The target is an RNA-binding S4 domain-containing protein from the FCB group of bacteria, or possibly one domain of it. Its binding site spans several strands, their neighboring loops and an acidic, partly helical C-terminal tail.

Target sequence: MRLDIFLKNTGLIKQRSEAKRACDAGRVQIGGQQAKASHAVVVGEQIHIATPSRLLDIEVLGIPERPPSRRDRRRFYRILREEYLDPYEDLSF

Starting nanobody: QLQLVESGGGLVQAGGSMRLSCAASRNIFKYLLIWHRQAPGKQRELVAKIRVIRTNYADSVKGRFTISRDNTKNTVYLQMNSLKVEDTAVYYCAAYLRSTKETYWGQGTQVTVSS

Predicted structure:
């Protein structure tokens, strides 16, 4: 499964186009390197994701063959680390 | 552990443009990246910062300066347009890692704007 589809289907990134842009901009990394949107996701991979609201490290637990229900999304990854970005830090100018 | 090296400073005429670069020795993916400046006889001031895609600017540079980052090159940039004599300062790159609360500084690069 393509990484951009995996991110969308698991709800880690809301829209597939946003997931593709994040990959292209180096905001999704595997092994300390930019991950391509076309990367074939492998069980056991650690994926590092930077969004405007949080920094997220996950481990892939499974590959959904079709879009999972909201309830089932969490079966496909484990959160290793999650750090929320403080919106007031951005306003401290 | 993280080393920052600024480049691209020098002498420029008022109204001109200049681009500063800051090369990081390690992956900058998780860092808040900041440009500061210090003019002679003045306190160091924040110029611009970027976290992921969100940017903030000091009022004195809004619309003239643009901060950007390239995570694939571990580099942060400051594009400076419509330069003024009051922009003359040493410009410093800084990186802040929230998880460790550590801040790393570059050595600075001189920018001189002549009238």

Every structure and effect on binding here is computed, not measured. Numbering runs sequentially along each chain, with no antibody scheme.

At the start, the binder's CDR1 loop lies against the target's strands, CDR2 reaches from target P52 to the tail, and CDR3 meets target E83 and E89. Each design mutates the best so far, called the reference, and is compared with it.

## Design 1: positions 29 and 51

Suppose the binder carries F29->L + R51->D. Does it become a poorer binder?

Result: No, it is predicted to be a far better one. L29 keeps the phenylalanine's contacts with target R27, Q29, H48 and A50, dropping I49. R51 lay against target L85 and formed a salt bridge with E89, whereas D51 has no steady partner. Among other shifts, binder L32 gains contact with target L91. The contacts don't readily explain so large a gain, and neither mutation can be credited alone. Both carry forward in the new reference.

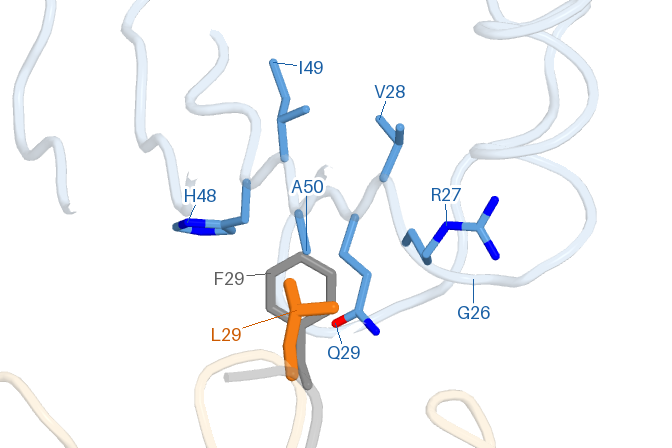
F29->L, with the old side chain in gray, the new one in orange, and target residues including R27, Q29, H48 and A50 in blue. Here and below, any dashes link polar atoms that lie close in one sampled model; the text goes by what most predictions agree on, which may be fewer bonds.

## Design 2: positions 30, 34 and 96

If K30->E + I34->F + Y96->P is adopted, is it worth keeping?

Result: No, predicted binding declines sharply, with no reliable placement of the binder. K30 forms a salt bridge with target D57, which glutamate would probably repel. But I34, against target F93, also grows bulkier, and proline could distort CDR3 even though Y96 makes no steady contact.

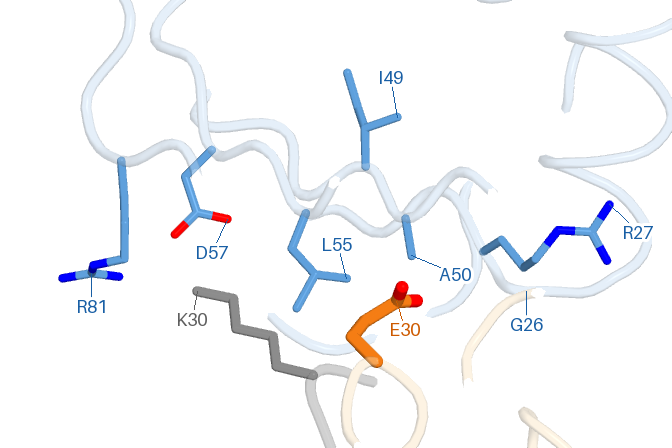
K30->E laid onto the reference pose, near target L55, D57 and R81.

## Design 3: positions 30, 32 and 98

Would K30->H + L32->W + R98->I outcompete the reference?

Result: No, it is expected to lose badly, and its pose is uncertain. Mostly neutral histidine is a doubtful substitute for K30 beside target D57, and isoleucine cannot reproduce R98's salt bridge to target E89. Tryptophan may also crowd the spot where L32 meets target L91.

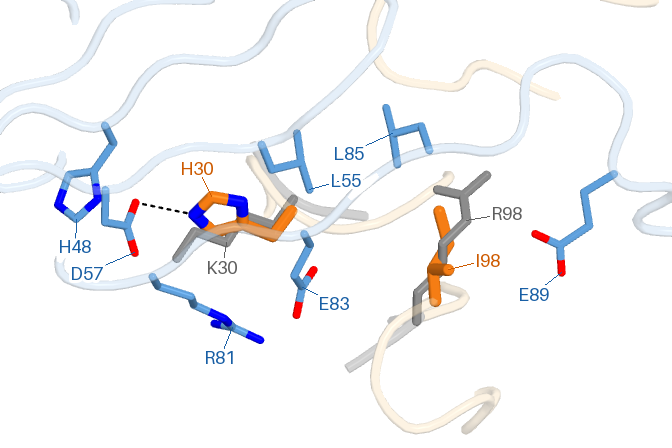
K30->H and R98->I, with target D57, R81, E83 and E89.

## Design 4: positions 30, 52 and 53

Suppose K30->E + V52->Q + I53->F is present. Is the binder poorer for it?

Result: Yes, much poorer in the prediction, which yields no trustworthy complex. Besides the charge reversal near target D57, polar glutamine replaces a compact valine nestled against target R27, A50 and T51. The isoleucine on target P52 becomes a larger ring. Any of these could contribute.

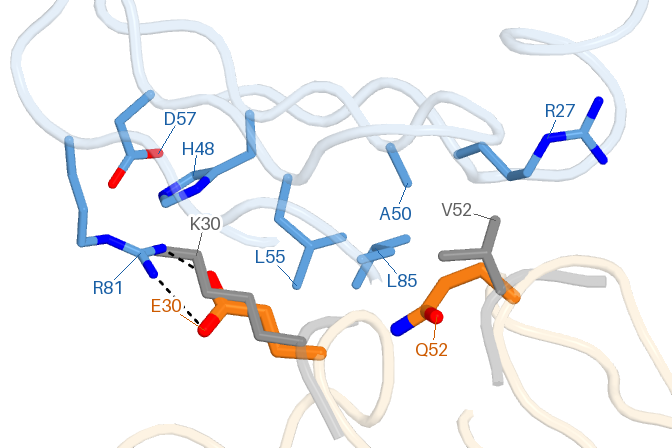
V52->Q and K30->E, with target R27, A50, L55 and D57.

## Design 5: positions 29 and 98

Would L29->W + R98->V be worth adopting?

Result: No, computed binding falls steeply, and no clear pose emerges. Tryptophan may be too large for L29's place beside target H48 and A50. Valine lacks both the reach that lets R98 lie along target E83 and L85 and the charge that pairs it with E89.

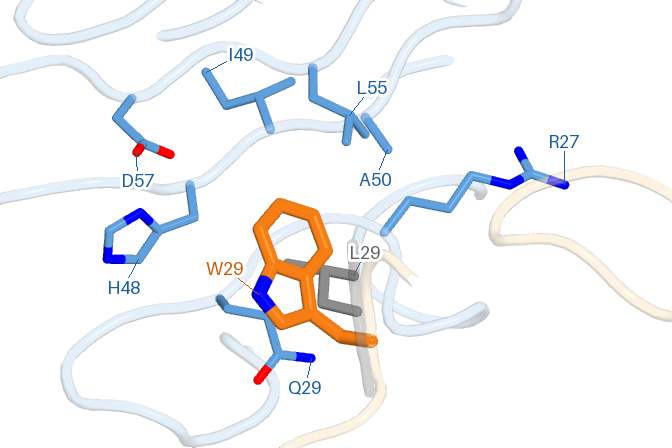
L29->W beside target R27, Q29, H48 and A50.

## Design 6: positions 54 and 98

Would R54->H + R98->N beat the reference to the target?

Result: No, it is predicted to fall far behind, without a dependable pose. R54 rests on target P87 and hydrogen-bonds to its backbone, which the shorter histidine may not reach. Asparagine at 98 is polar but uncharged, so it cannot form a salt bridge with target E89.

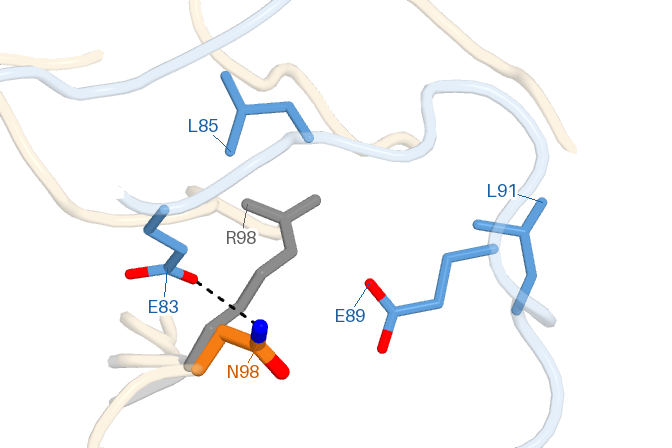
R98->N with target E83, L85, E89 and L91.

## Design 7: positions 29 and 98 again

Suppose the binder has L29->A + R98->L. Does binding suffer?

Result: Yes, modelled binding suffers greatly, and the binder's position is unresolved. Alanine would cover less of the patch around target H48 than L29 does. Leucine at 98 could in principle still touch target L85, but it offers no charge to the nearby glutamates.

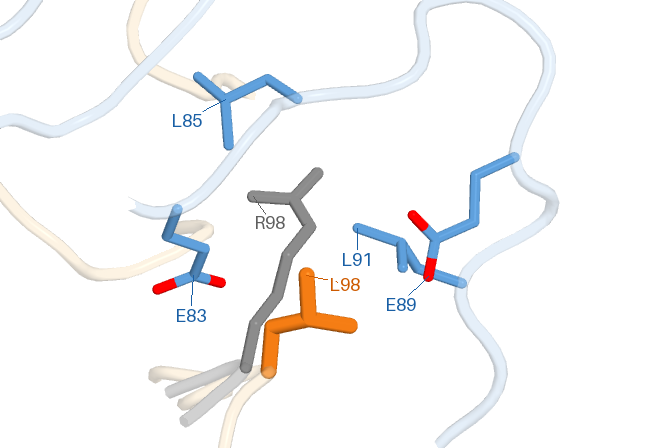
R98->L overlaid on the reference pose, with target E83, L85 and E89.

## Design 8: positions 30 and 54

If K30->D + R54->Y goes in, should it stay?

Result: No, predicted binding is much weaker, with no convincing pose. K30 sits near positively charged target R81 as well as D57, so an acid might seem reasonable. Yet designs with aspartate or glutamate here all fare badly, hinting that D57 is the more important neighbor. Tyrosine may also disrupt R54's hydrogen bond to target P87.

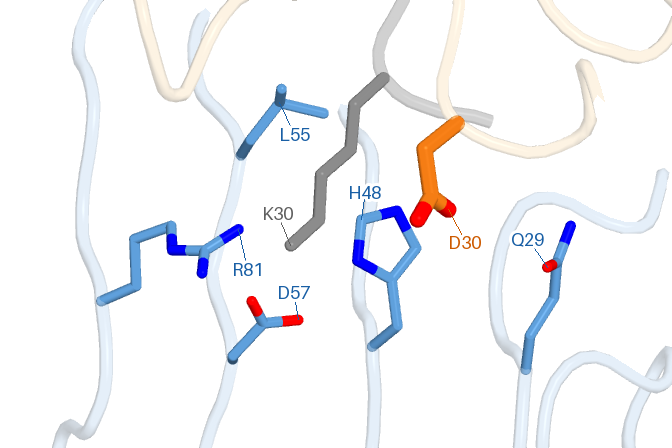
K30->D near target L55, D57 and R81.

## Design 9: positions 30, 32 and 54

Could K30->S + L32->E + R54->Y outcompete the reference?

Result: No, it is expected to lose by a wide margin, and cannot be placed reliably. Serine cannot form K30's salt bridge, and the arginine at target P87 is gone again. Glutamate at 32 replaces a hydrophobic partner of target L91 with a negative charge, probably unwelcome beside the acidic tail.

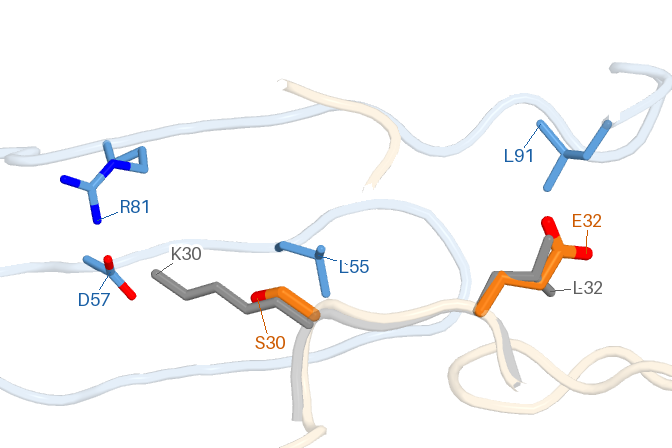
K30->S and L32->E laid onto the reference pose, with target L55, D57, R81 and L91.

## Design 10: positions 34, 53 and 101

Suppose I34->G + I53->V + K101->S is present. Does that make a poorer binder?

Result: No, a better one by prediction. The smaller V53 keeps isoleucine's contact with target P52 and adds R27. G34 only grazes target F93, where I34 packed against it, but binder K49 and A94 now meet that ring. Position 101 has no steady contact before or after. The gain cannot be assigned to one mutation, and all three enter the new reference.

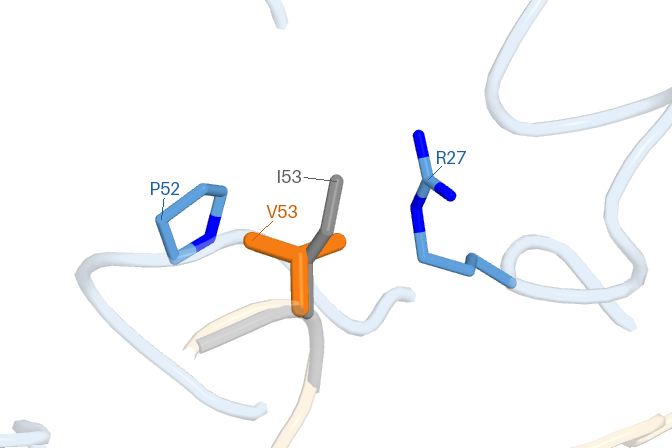
I53->V beside target R27 and P52.

## Design 11: positions 27 and 52

If N27->G + V52->Y is adopted, does it earn its place?

Result: No, computed binding drops heavily, leaving the pose in doubt. N27 hydrogen-bonds to target Q29 and the backbone of target G32, and glycine has no side chain to offer them. Tyrosine may be too bulky for V52's seat on target A50 and T51.

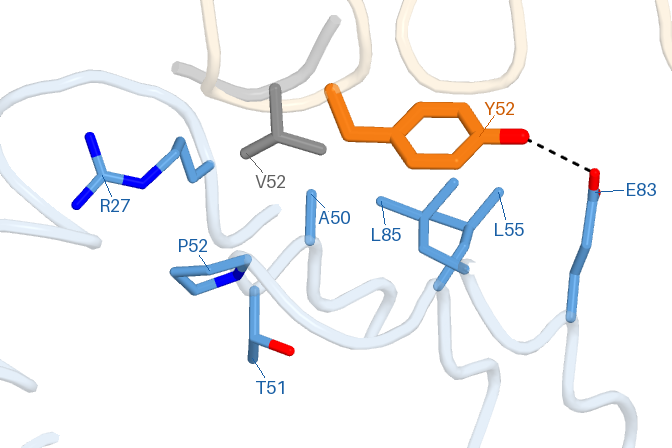
V52->Y with target R27, A50, T51 and P52.

## Design 12: positions 27 and 53

Would N27->L + V53->I win out over the reference?

Result: No, it is predicted to do far worse. L27 still touches target G32, but asparagine's hydrogen bonds are gone. I53 keeps target P52 and loses R27. Since an earlier reference accommodates I53, the missing hydrogen bonds seem the likelier cause, though neither mutation is tested alone.

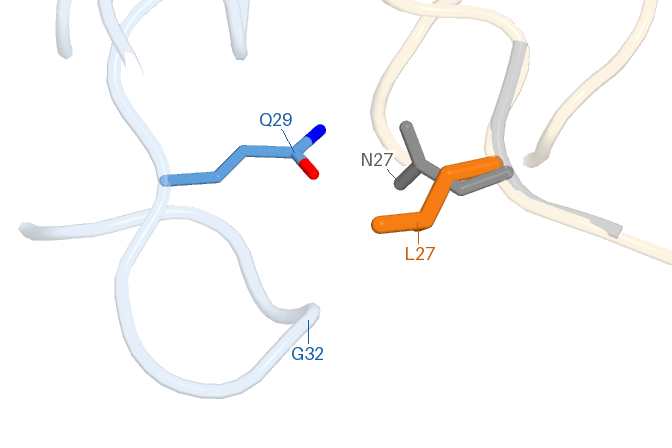
N27->L beside target Q29 and G32.

## Design 13: positions 29 and 95

Suppose the binder takes on L29->G + A95->L. Does it bind less well?

Result: Yes, it is expected to bind far less well, and no credible complex emerges. Glycine removes the side chain lying across target R27, Q29, H48 and A50, and may loosen CDR1. A95 only brushes target F93, and there may be no room for leucine there.

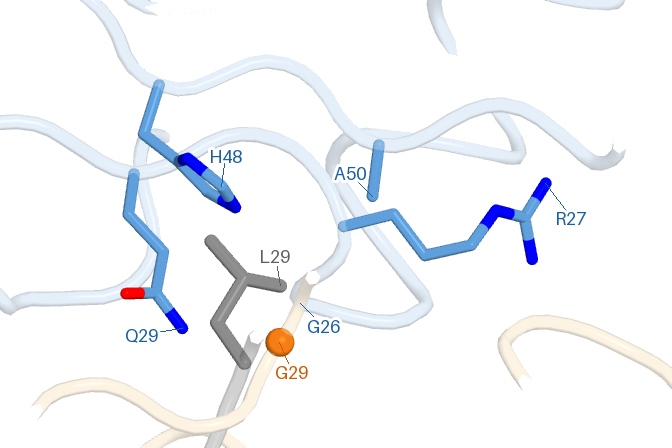
L29->G with target R27, Q29, H48 and A50.

## Design 14: positions 30, 32 and 33

Is K30->S + L32->I + L33->M worth keeping?

Result: No, modelled binding declines severely, with the pose left uncertain. Serine again forfeits the charge facing target D57. The other mutations look mild, but isoleucine branches closer to the backbone and could disturb L32's fit against target L91 and F93. Methionine replaces a leucine with only marginal contact to target F93.

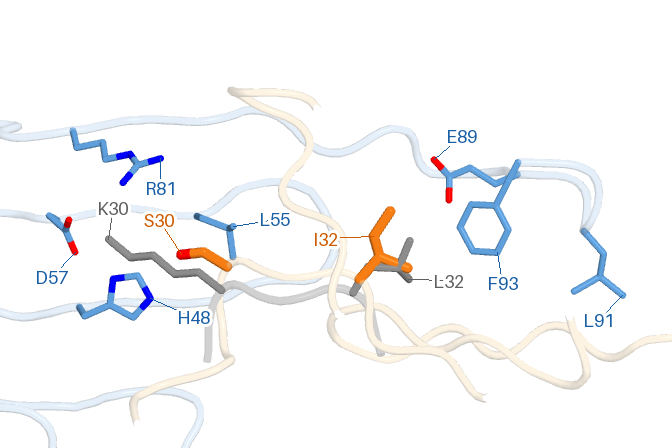
K30->S and L32->I, with target L55, D57, L91 and F93.

## Design 15: positions 53 and 94

Would V53->Q + A94->F outcompete the reference?

Result: No, the prediction suggests it would lose. Q53 keeps contact with target R27 but loses P52, whose nonpolar ring probably suits valine better. F94 touches target F93 as alanine did, while binder K49 loses its contact there, so the added bulk brings no evident benefit.

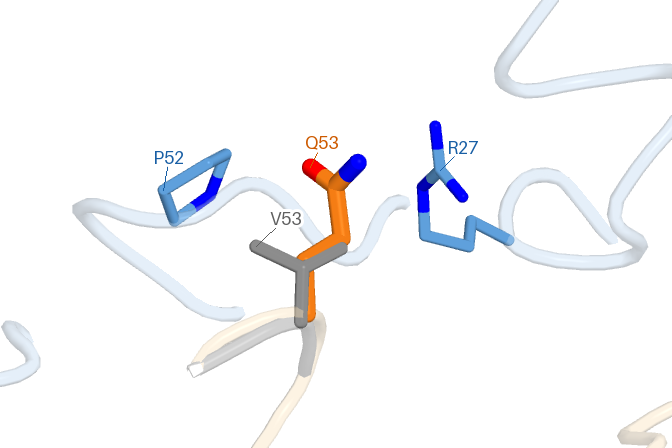
V53->Q beside target R27 and P52.

## Design 16: positions 34 and 99

Suppose G34->I + S99->R is present. Does the binder become poorer?

Result: No, it is predicted to improve. Position 99 trades serine's hydrogen bond to target R81 for a backbone hydrogen bond with target E83, and arginine's charge may suit the acidic surroundings. The restored I34 has no steady contact. Along the tail, binder L32 moves from target L91 and F93 to D90, whose backbone now hydrogen-bonds with binder K49. Target F93 gains binder L46 as a partner and loses A94. Both mutations are kept, their separate effects unknown.

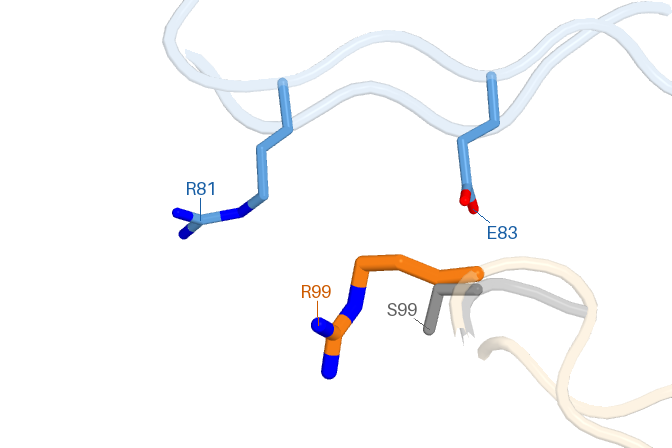
S99->R with target R81 and E83.

## What this target wants

Design 16 is the best overall, with predicted binding far better than the start and a confidently modelled interface. It differs from the start by F29->L + R51->D + I53->V + S99->R + K101->S.

Final sequence: QLQLVESGGGLVQAGGSMRLSCAASRNILKYLLIWHRQAPGKQRELVAKIDVVRTNYADSVKGRFTISRDNTKNTVYLQMNSLKVEDTAVYYCAAYLRRTSETYWGQGTQVTVSS

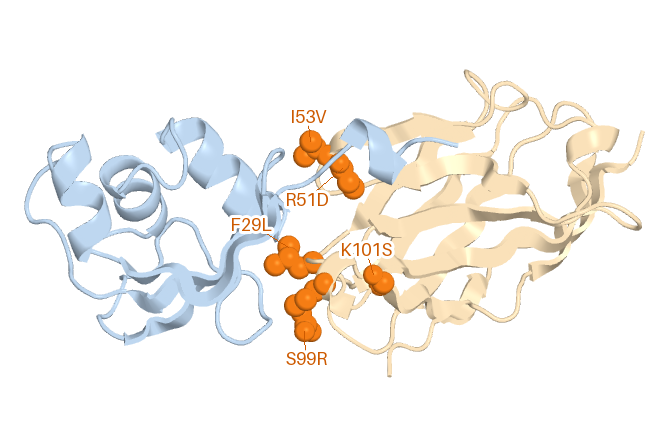
The final complex, with the target in pale blue, the binder in pale orange and side chains that differ from the start as orange spheres.

Because mutations always come in groups here, preferences at single positions are inferences. In CDR1, the predictions favor a hydrogen-bonding N27 for target Q29 and G32, a medium-sized hydrophobic L29 against target H48 and A50, and a positive K30 facing target D57.

In CDR2, they favor compact valines at 52 and 53, which together cover target R27 and A50 through P52. Binder K49, R54 and N56 supply hydrogen bonds to the target's backbone and packing along its tail, helped by binder L46 and A58 at target F93. In CDR3, they favor arginines, with R98 forming salt bridges to target E89 and D90, and R99 beside target E83.

The predictions argue against removing the positive charge at binder positions 30, 54 or 98, giving up N27's hydrogen bonds, or replacing L32. They also disfavor very small or very large side chains at 29, and bulky or polar ones at 52 and 53.